The surface this binder covers is a run of helices and the adjoining strands and loop on an HxlR family transcriptional regulator from Bacillales. The helices are rich in charged and polar side chains, while the strands and loop present valines and prolines. The binder is an 86-residue minibinder that lays two helices across this surface.

Target sequence: MKKAEKTYNIPVEATLEVIGGKWKTVILCHLTHGPMRTSELKKAMPAITQKMLTQQLRELEEDGVINRIVYNQVPPKVVYELNEFGWTLKPVLDQLCTWGEEYIKKGQAIKK

Starting binder sequence: SEAKIKEYMKDYRKEITQNKKDLKESNAELQSLKEQLANSSSKKERKELRDQIEEEQKQMAAEKRMIKDNKEELAALKQLLAELNQ

Backbone model:
Amino acid sequence: MKKAEKTYNIPVEATLEVIGGKWKTVILCHLTHGPMRTSELKKAMPAITQKMLTQQLRELEEDGVINRIVYNQVPPKVVYELNEFGWTLKPVLDQLCTWGEEYIKKGQAIKK
Amino acid sequence: SEAKIKEYMKDYRKEITQNKKDLKESNAELQSLKEQLANSSSKKERKELRDQIEEEQKQMAAEKRMIKDNKEELAALKQLLAELNQ
């Protein structure tokens, strides 16, 4: 989609440009629990490829919702975290998780 | 512990190997896109190809940064392991 020239029919279209897709929402949910290294994110999402994780993190950084932080220590530590703007997504992410929990419970009760 | 450090080192070596494969793949795609652009005369197609080239260049830069980060962390772990074995 084109960046500065894009118009939207409804606002959720803009939301999905930032958090849509298979992995971005999941990454953001993990980051609400604190900063994480790339290796920790990969372990939390074993089905994601390294190439996809690299791409997803870059796009979230470009959209201004996460920061890459380098801690100047020995050994050096590089983590990703929600920035101030990204933290405004937390109530949205919490509601998505709540809905997902109820959906799982409904599915388990229906199937068995 | 020494066993945990060795486990992390194994993980980082595996990630670096995969990062290098990903970078090689990204570079091959970039070259393919540049060839397509050189052979295109359609204004719309050329715009789309230039956007794709820029996206691939951003991906390559991110992959290179990831390799650098992982190599630095691996080197730090090697140093720590050597100190524990003194």

All structures and binding outcomes here are computed predictions, not measurements. Every change is in the binder, and each variant is built from, and compared with, the best design so far.

Q: Is complex formation predicted to be favoured or disfavoured by p.Glu63Asn with p.Arg65Trp?

A: Strongly disfavoured, so the starting design stays. On the binder's second helix, Glu63 forms a salt bridge with target Lys51, and Arg65 forms one with target Glu61. The variant cannot be placed reliably on the target. Removing both charges is a plausible cause, but there are no new contacts to confirm it.

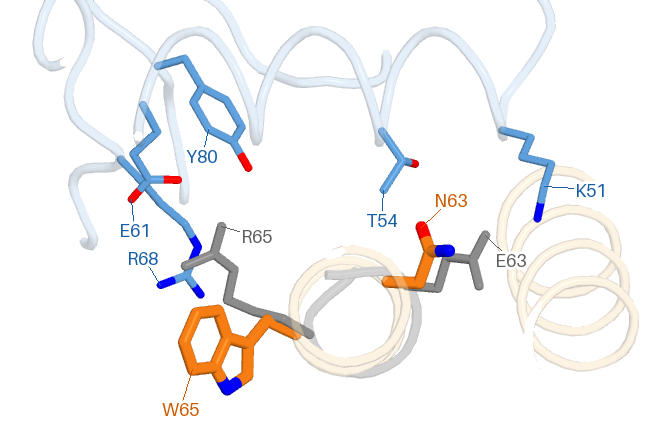
The changes p.Glu63Asn and p.Arg65Trp, laid onto the earlier pose near target Lys51, Glu61 and Arg68, with old side chains gray, new ones orange and target residues blue. Dashes in these pictures mark polar contacts in a single prediction; the description keeps to bonds found in a majority of the models.

Q: Would p.Glu25Asp with p.Glu72Phe disrupt binding?

A: No, predicted binding improves, and both changes carry forward. Binder Glu72 has no lasting contact, whereas Phe72 rests against target Pro76 and Val78, nonpolar partners that suit an aromatic ring. Binder position 25, on the first helix, goes from grazing target Lys51 to having no regular partner. The ring seems the likelier contributor, though the pair leaves that open.

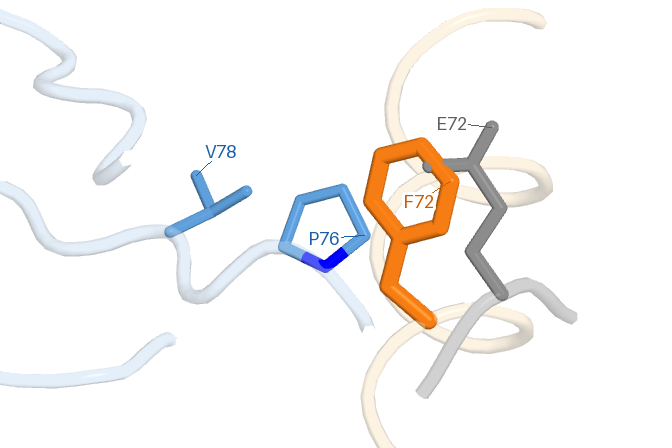
The change p.Glu72Phe beside target Pro76 and Val78.

Q: If p.Glu73Gln were the only difference from the best design so far, would binding remain the same?

A: No, it is predicted to increase greatly, and the change is kept. On the binder's second helix, Glu73 forms a salt bridge with target Arg37. Gln73 instead lies against target Lys77 and Val78 and hydrogen-bonds to the latter's backbone, while binder Tyr8 settles against target Arg37. A neutral amide can both donate and accept hydrogen bonds, which may suit this strand better than a charge does.

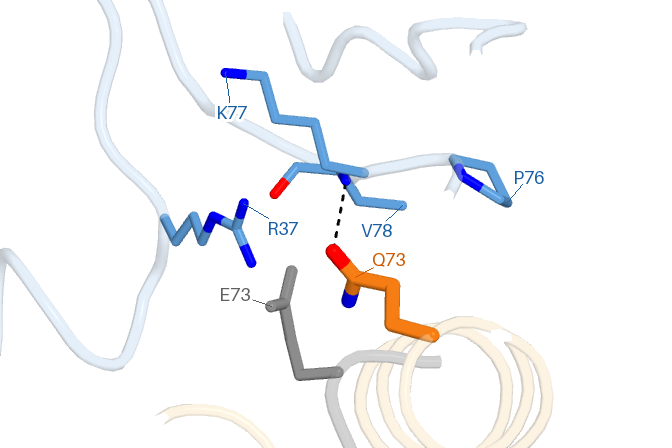
The change p.Glu73Gln with target Arg37, Lys77 and Val78.

Q: Is the interaction likely to be reinforced by p.Arg65Lys with p.Met66Phe?

A: No, it is predicted to be severely undermined, and neither change is kept. Binder Met66 nestles against target Thr38, Thr54 and Tyr80, beside the salt bridge made by binder Arg65. No dependable arrangement emerges for the variant. Lysine retains the positive charge, so a rigid ring fitting poorly where flexible methionine sits is one possible explanation.

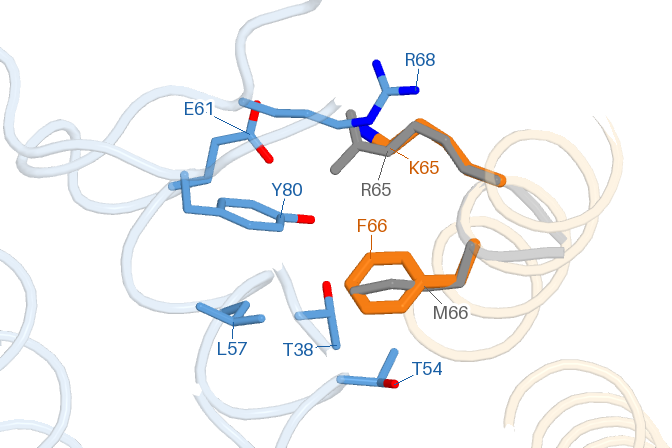
The changes p.Arg65Lys and p.Met66Phe among target Thr38, Thr54, Glu61 and Tyr80.

Q: Do p.Glu15Phe and p.Asp69Gly favour or disfavour complex formation?

A: They heavily disfavour it in the prediction and are dropped. Binder Glu15 hydrogen-bonds to target Thr38 and the backbone of target Ser39. Phe15 still touches both, but its ring cannot make those bonds. On the binder's second helix, Gly69 gives up the salt bridge from Asp69 to target Arg68, and glycine also tends to loosen helices. Either loss could matter.

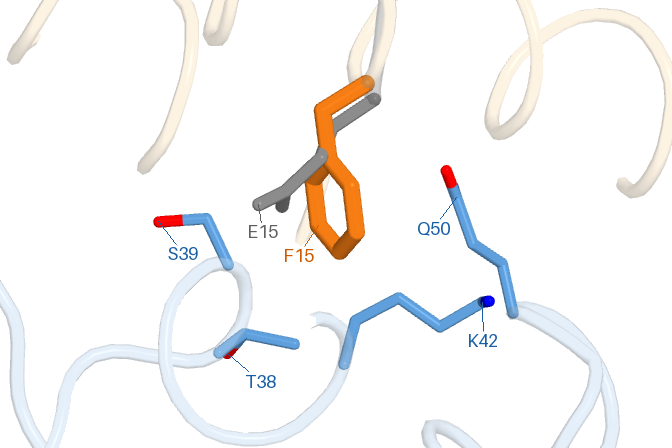
The change p.Glu15Phe near target Thr38, Ser39, Lys42 and Gln50.

Q: Would p.Arg65Glu with p.Met66Tyr disrupt binding?

A: Yes, predicted binding is badly disrupted, and the pair is discarded. The variant has no trustworthy placement, so any reason is an inference. Binder Glu65 would put a negative charge by target Glu61, the arginine's salt-bridge partner, and binder Tyr66 would again bring a bulky ring into the methionine's space.

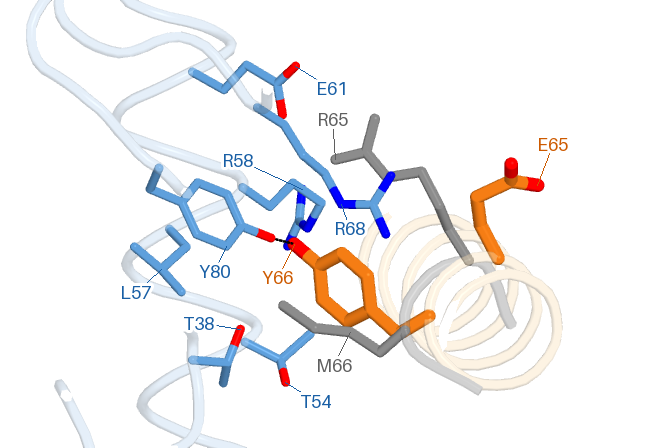
The changes p.Arg65Glu and p.Met66Tyr among target Thr38, Thr54, Glu61 and Arg68.

Q: If p.Asp25Glu and p.Leu77Asn were the only differences, would binding remain the same?

A: No, it is expected to increase, and this becomes the best design so far. Binder position 25 returns to glutamate, whose extra length may be what lets it lean on target Lys51. Binder Asn77 touches target Pro75, just as the leucine does. The contacts do not settle which change helps.

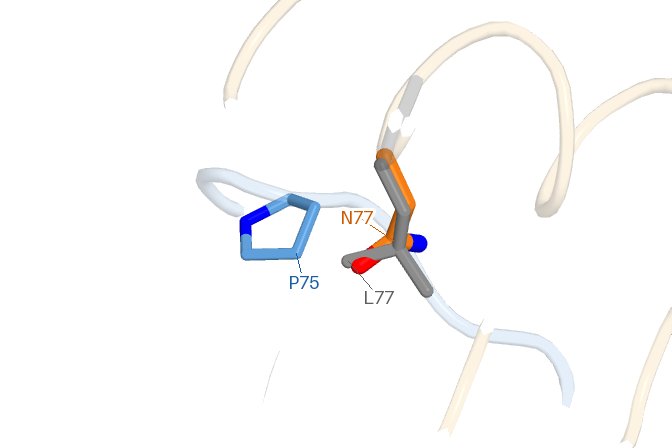
The change p.Leu77Asn beside target Pro75.

Q: Are p.Asp22Thr and p.Gln73Asn likely to reinforce the interaction?

A: No, the modelled interaction is far weaker, so both are set aside. Binder Thr22 still touches target Lys51 but lacks the hydrogen bonds that Asp22 makes there. Binder Asn73, a carbon shorter than glutamine, only brushes target Lys77 and Val78 and loses the backbone hydrogen bond. Reach may matter here, although both positions lose bonds at once.

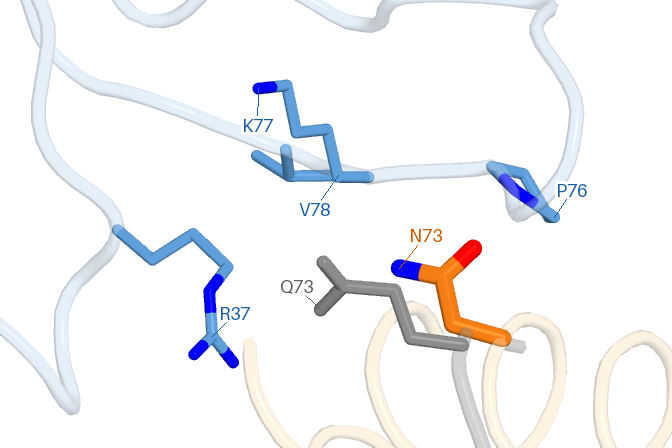
The change p.Gln73Asn with target Pro76, Lys77 and Val78.

Q: Is complex formation favoured or disfavoured by p.Arg65Gln?

A: Neither; predicted formation is about the same, and the binder keeps Arg65. Glutamine loses the salt bridge to target Glu61 but still lies against target Arg68, now without two positive charges side by side. These effects may cancel. Arginine itself thus appears dispensable, which casts some suspicion on the changes paired with its replacement earlier.

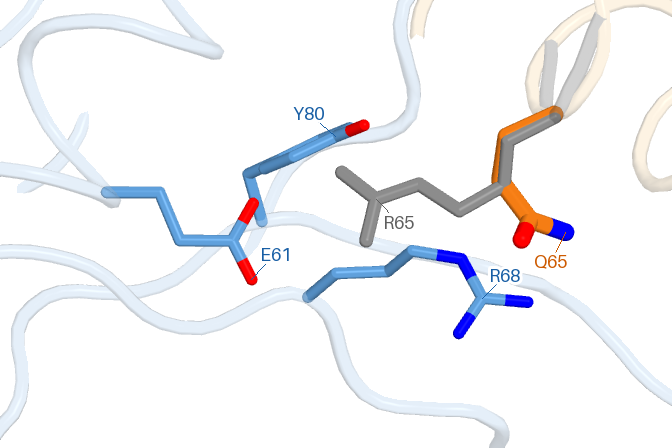
The change p.Arg65Gln near target Glu61, Arg68 and Tyr80.

Q: Would p.Lys58Asp with p.Arg65His disrupt binding?

A: Yes, computed binding falls sharply, and neither is retained. Binder Lys58 lies along target Arg58, and binder Arg65 along target Arg68. The variant finds no convincing position on the target, so contacts cannot explain the loss or assign it to either change.

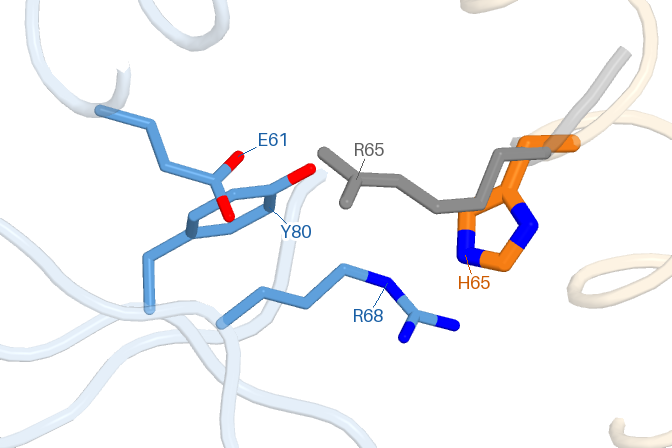
The change p.Arg65His near target Glu61, Arg68 and Tyr80.

Q: With only p.Asn19Tyr and p.Gln73Met added, would binding remain the same?

A: No, it is predicted to decrease, and both are left behind. Binder Tyr19 makes fuller contact with target Gln50 than Asn19 does. Binder Met73 covers target Pro76, Lys77 and Val78 but makes no hydrogen bond to the strand, and binder Tyr12 loses its bond to target Arg37. The added packing may not repay these polar losses.

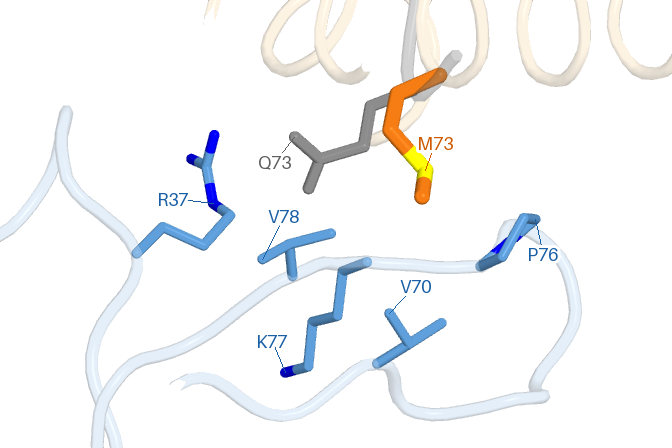
The change p.Gln73Met with target Arg37, Pro76, Lys77 and Val78.

Q: Is the interaction likely to be reinforced by p.Ser1Gly with p.Gln73Glu?

A: No, it is expected to be undermined, so the pair is not adopted. Binder position 1 makes no steady contact in either form. Binder Glu73 now has the same contacts as glutamine, including the bond to the backbone of target Val78, so these do not explain the drop. A cost for partly burying a charge would fit both this result and the earlier preference for glutamine.

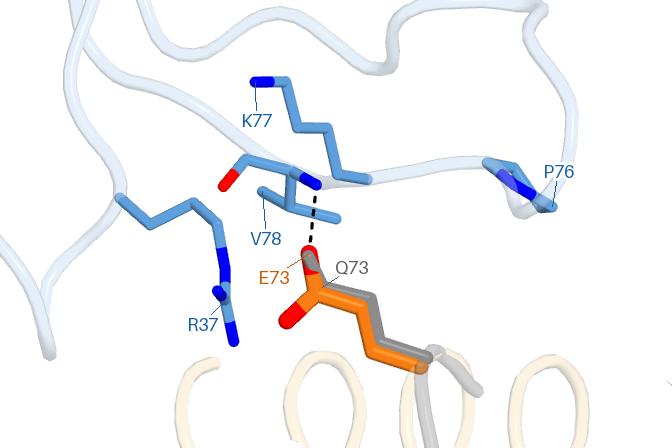
The change p.Gln73Glu with target Arg37, Lys77 and Val78.

Q: Does p.Tyr8Lys favour or disfavour complex formation?

A: It is predicted to disfavour it strongly, and the tyrosine stays. On the binder's first helix, Tyr8 rests against target Arg37, and with lysine there no reliable complex is found. Aromatic rings pair well with arginine, whereas lysine offers no flat face and probably adds repulsion.

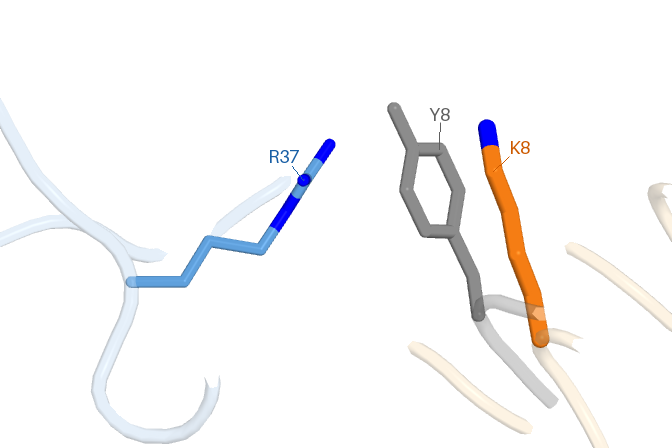
The change p.Tyr8Lys, laid onto the earlier pose beside target Arg37.

Q: Would p.Lys44Ala with p.Leu80Tyr disrupt binding?

A: No, predicted binding looks about the same, and the best design so far stands. Binder position 44 has no regular target partner before or after. Binder Tyr80 meets target Val74 and Pro75 as Leu80 does, suggesting that this loop accepts either large side chain.

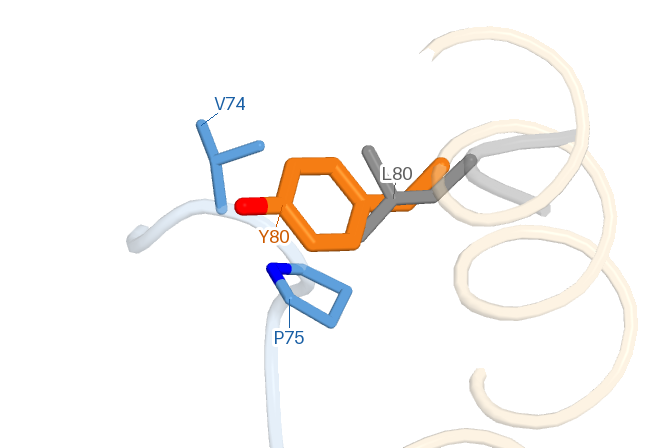
The change p.Leu80Tyr beside target Val74 and Pro75.

Q: If p.Gln59Ala were the only difference, would binding remain the same?

A: Yes, it is expected to stay roughly level, and the change is not taken up. Binder Gln59 hydrogen-bonds to target Arg58 and the backbone of target Lys51. Ala59 loses both, showing only a bond from its own backbone to target Gln55. The glutamine's bonds may be worth little more than those it could make with water.

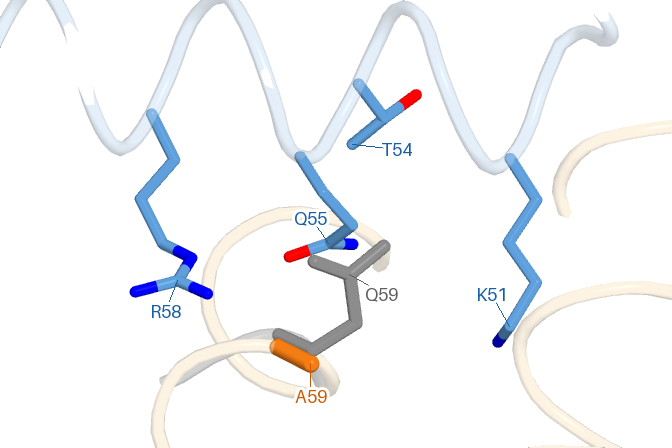
The change p.Gln59Ala near target Lys51, Gln55 and Arg58.

Q: Are p.Ser26His and p.Gln73Leu likely to reinforce the interaction?

A: No, they weaken the modelled interaction and are dropped. Binder His26 touches target Lys51 without the hydrogen bond that Ser26 provides. Binder Leu73 sits against target Pro76, Lys77 and Val78, but its side chain cannot bond to their backbone. Each change trades a hydrogen bond for simple packing, and either could be responsible.

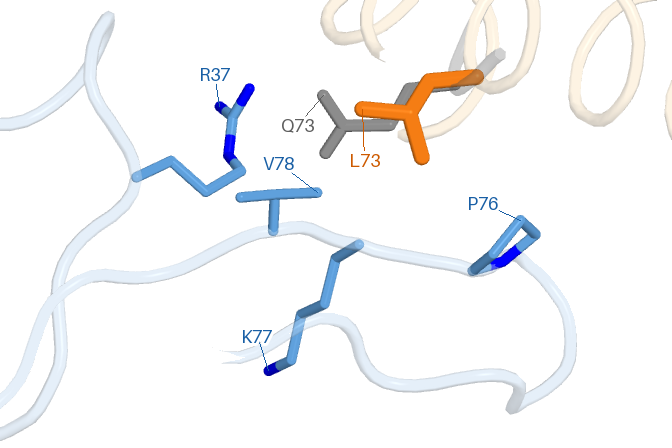
The change p.Gln73Leu with target Pro76, Lys77 and Val78.

Q: Is complex formation favoured or disfavoured by p.Glu63Asn alone?

A: Disfavoured, according to the prediction, so the binder keeps Glu63. The shorter, neutral asparagine loses the salt bridge to target Lys51 and only skims target Thr54. Binder Asp22, Glu25 and Ser26 also give up interactions with that lysine, suggesting that the salt bridge holds it in place for the first helix.

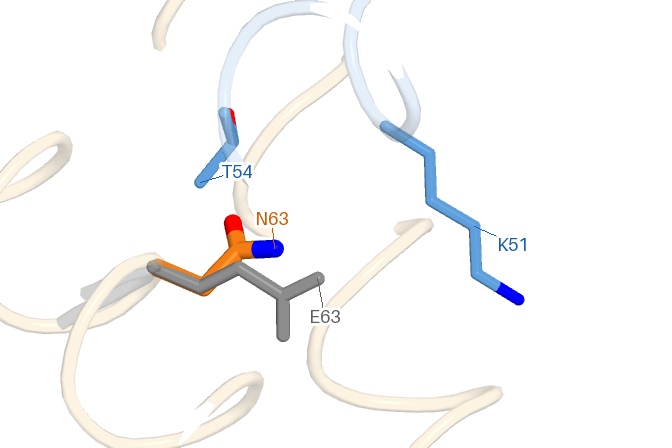
The change p.Glu63Asn near target Lys51 and Thr54.

Q: Would p.Tyr8Met with p.Glu15Gln disrupt binding?

A: Yes, predicted binding is severely disrupted, and neither is kept. Binder position 8 leaves target Arg37 for target Pro75. Binder Gln15 has no stable contact, losing the glutamate's hydrogen bonds to target Thr38 and Ser39. Both the ring and the negative charge may be needed, but this pair cannot separate them.

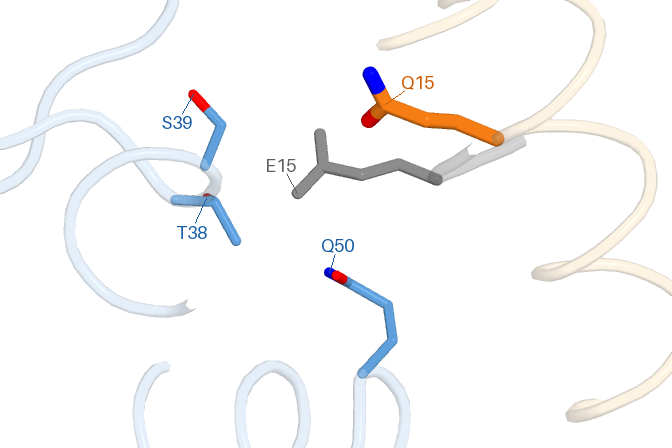
The change p.Glu15Gln near target Thr38, Ser39 and Gln50.

The best design overall carries p.Glu72Phe, p.Glu73Gln and p.Leu77Asn, with position 25 back at its original glutamate. It is predicted to bind far better than the start, and its interface is modelled with confidence.

Final binder sequence: SEAKIKEYMKDYRKEITQNKKDLKESNAELQSLKEQLANSSSKKERKELRDQIEEEQKQMAAEKRMIKDNKFQLAANKQLLAELNQ

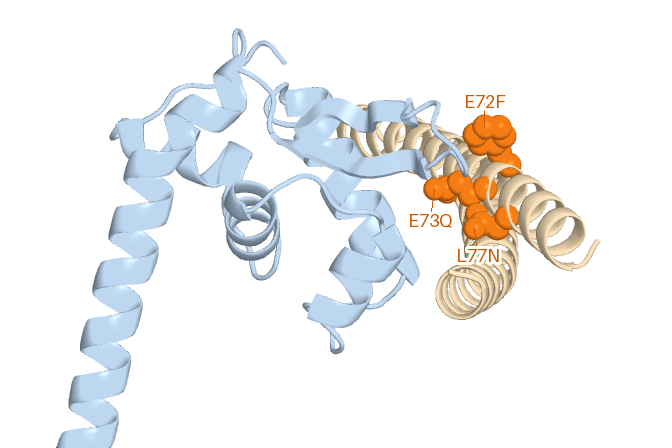
The whole final complex, with the target pale blue, the binder pale orange and side chains that differ from the start as orange spheres.

At the target's strand and loop, the predictions favour glutamine at binder position 73, apparently because it is neutral and long enough to hydrogen-bond to the backbone of target Val78. This is the only gain traced to a single change. Variants with shorter, charged or nonpolar replacements all fare worse, though each carries a second change. Binder Phe72 against target Pro76 and binder Asn77 against target Pro75 each belong to a favoured pair.

Elsewhere, the predictions favour an aromatic residue at binder position 8 against target Arg37, and glutamate at binder position 63 to pair with target Lys51. Less directly, paired changes support keeping the binder's hydrogen-bonding Glu15, Asp22 and Ser26, its salt-bridging Asp69 and its flexible Met66. The binder tolerates Ala59, Gln65 and Tyr80 without predicted gain. The choices to avoid are a positive charge facing target Arg37, loss of the acid facing target Lys51 and, more tentatively, rings at binder position 66 or trading hydrogen bonds at binder positions 15 and 73 for nonpolar bulk.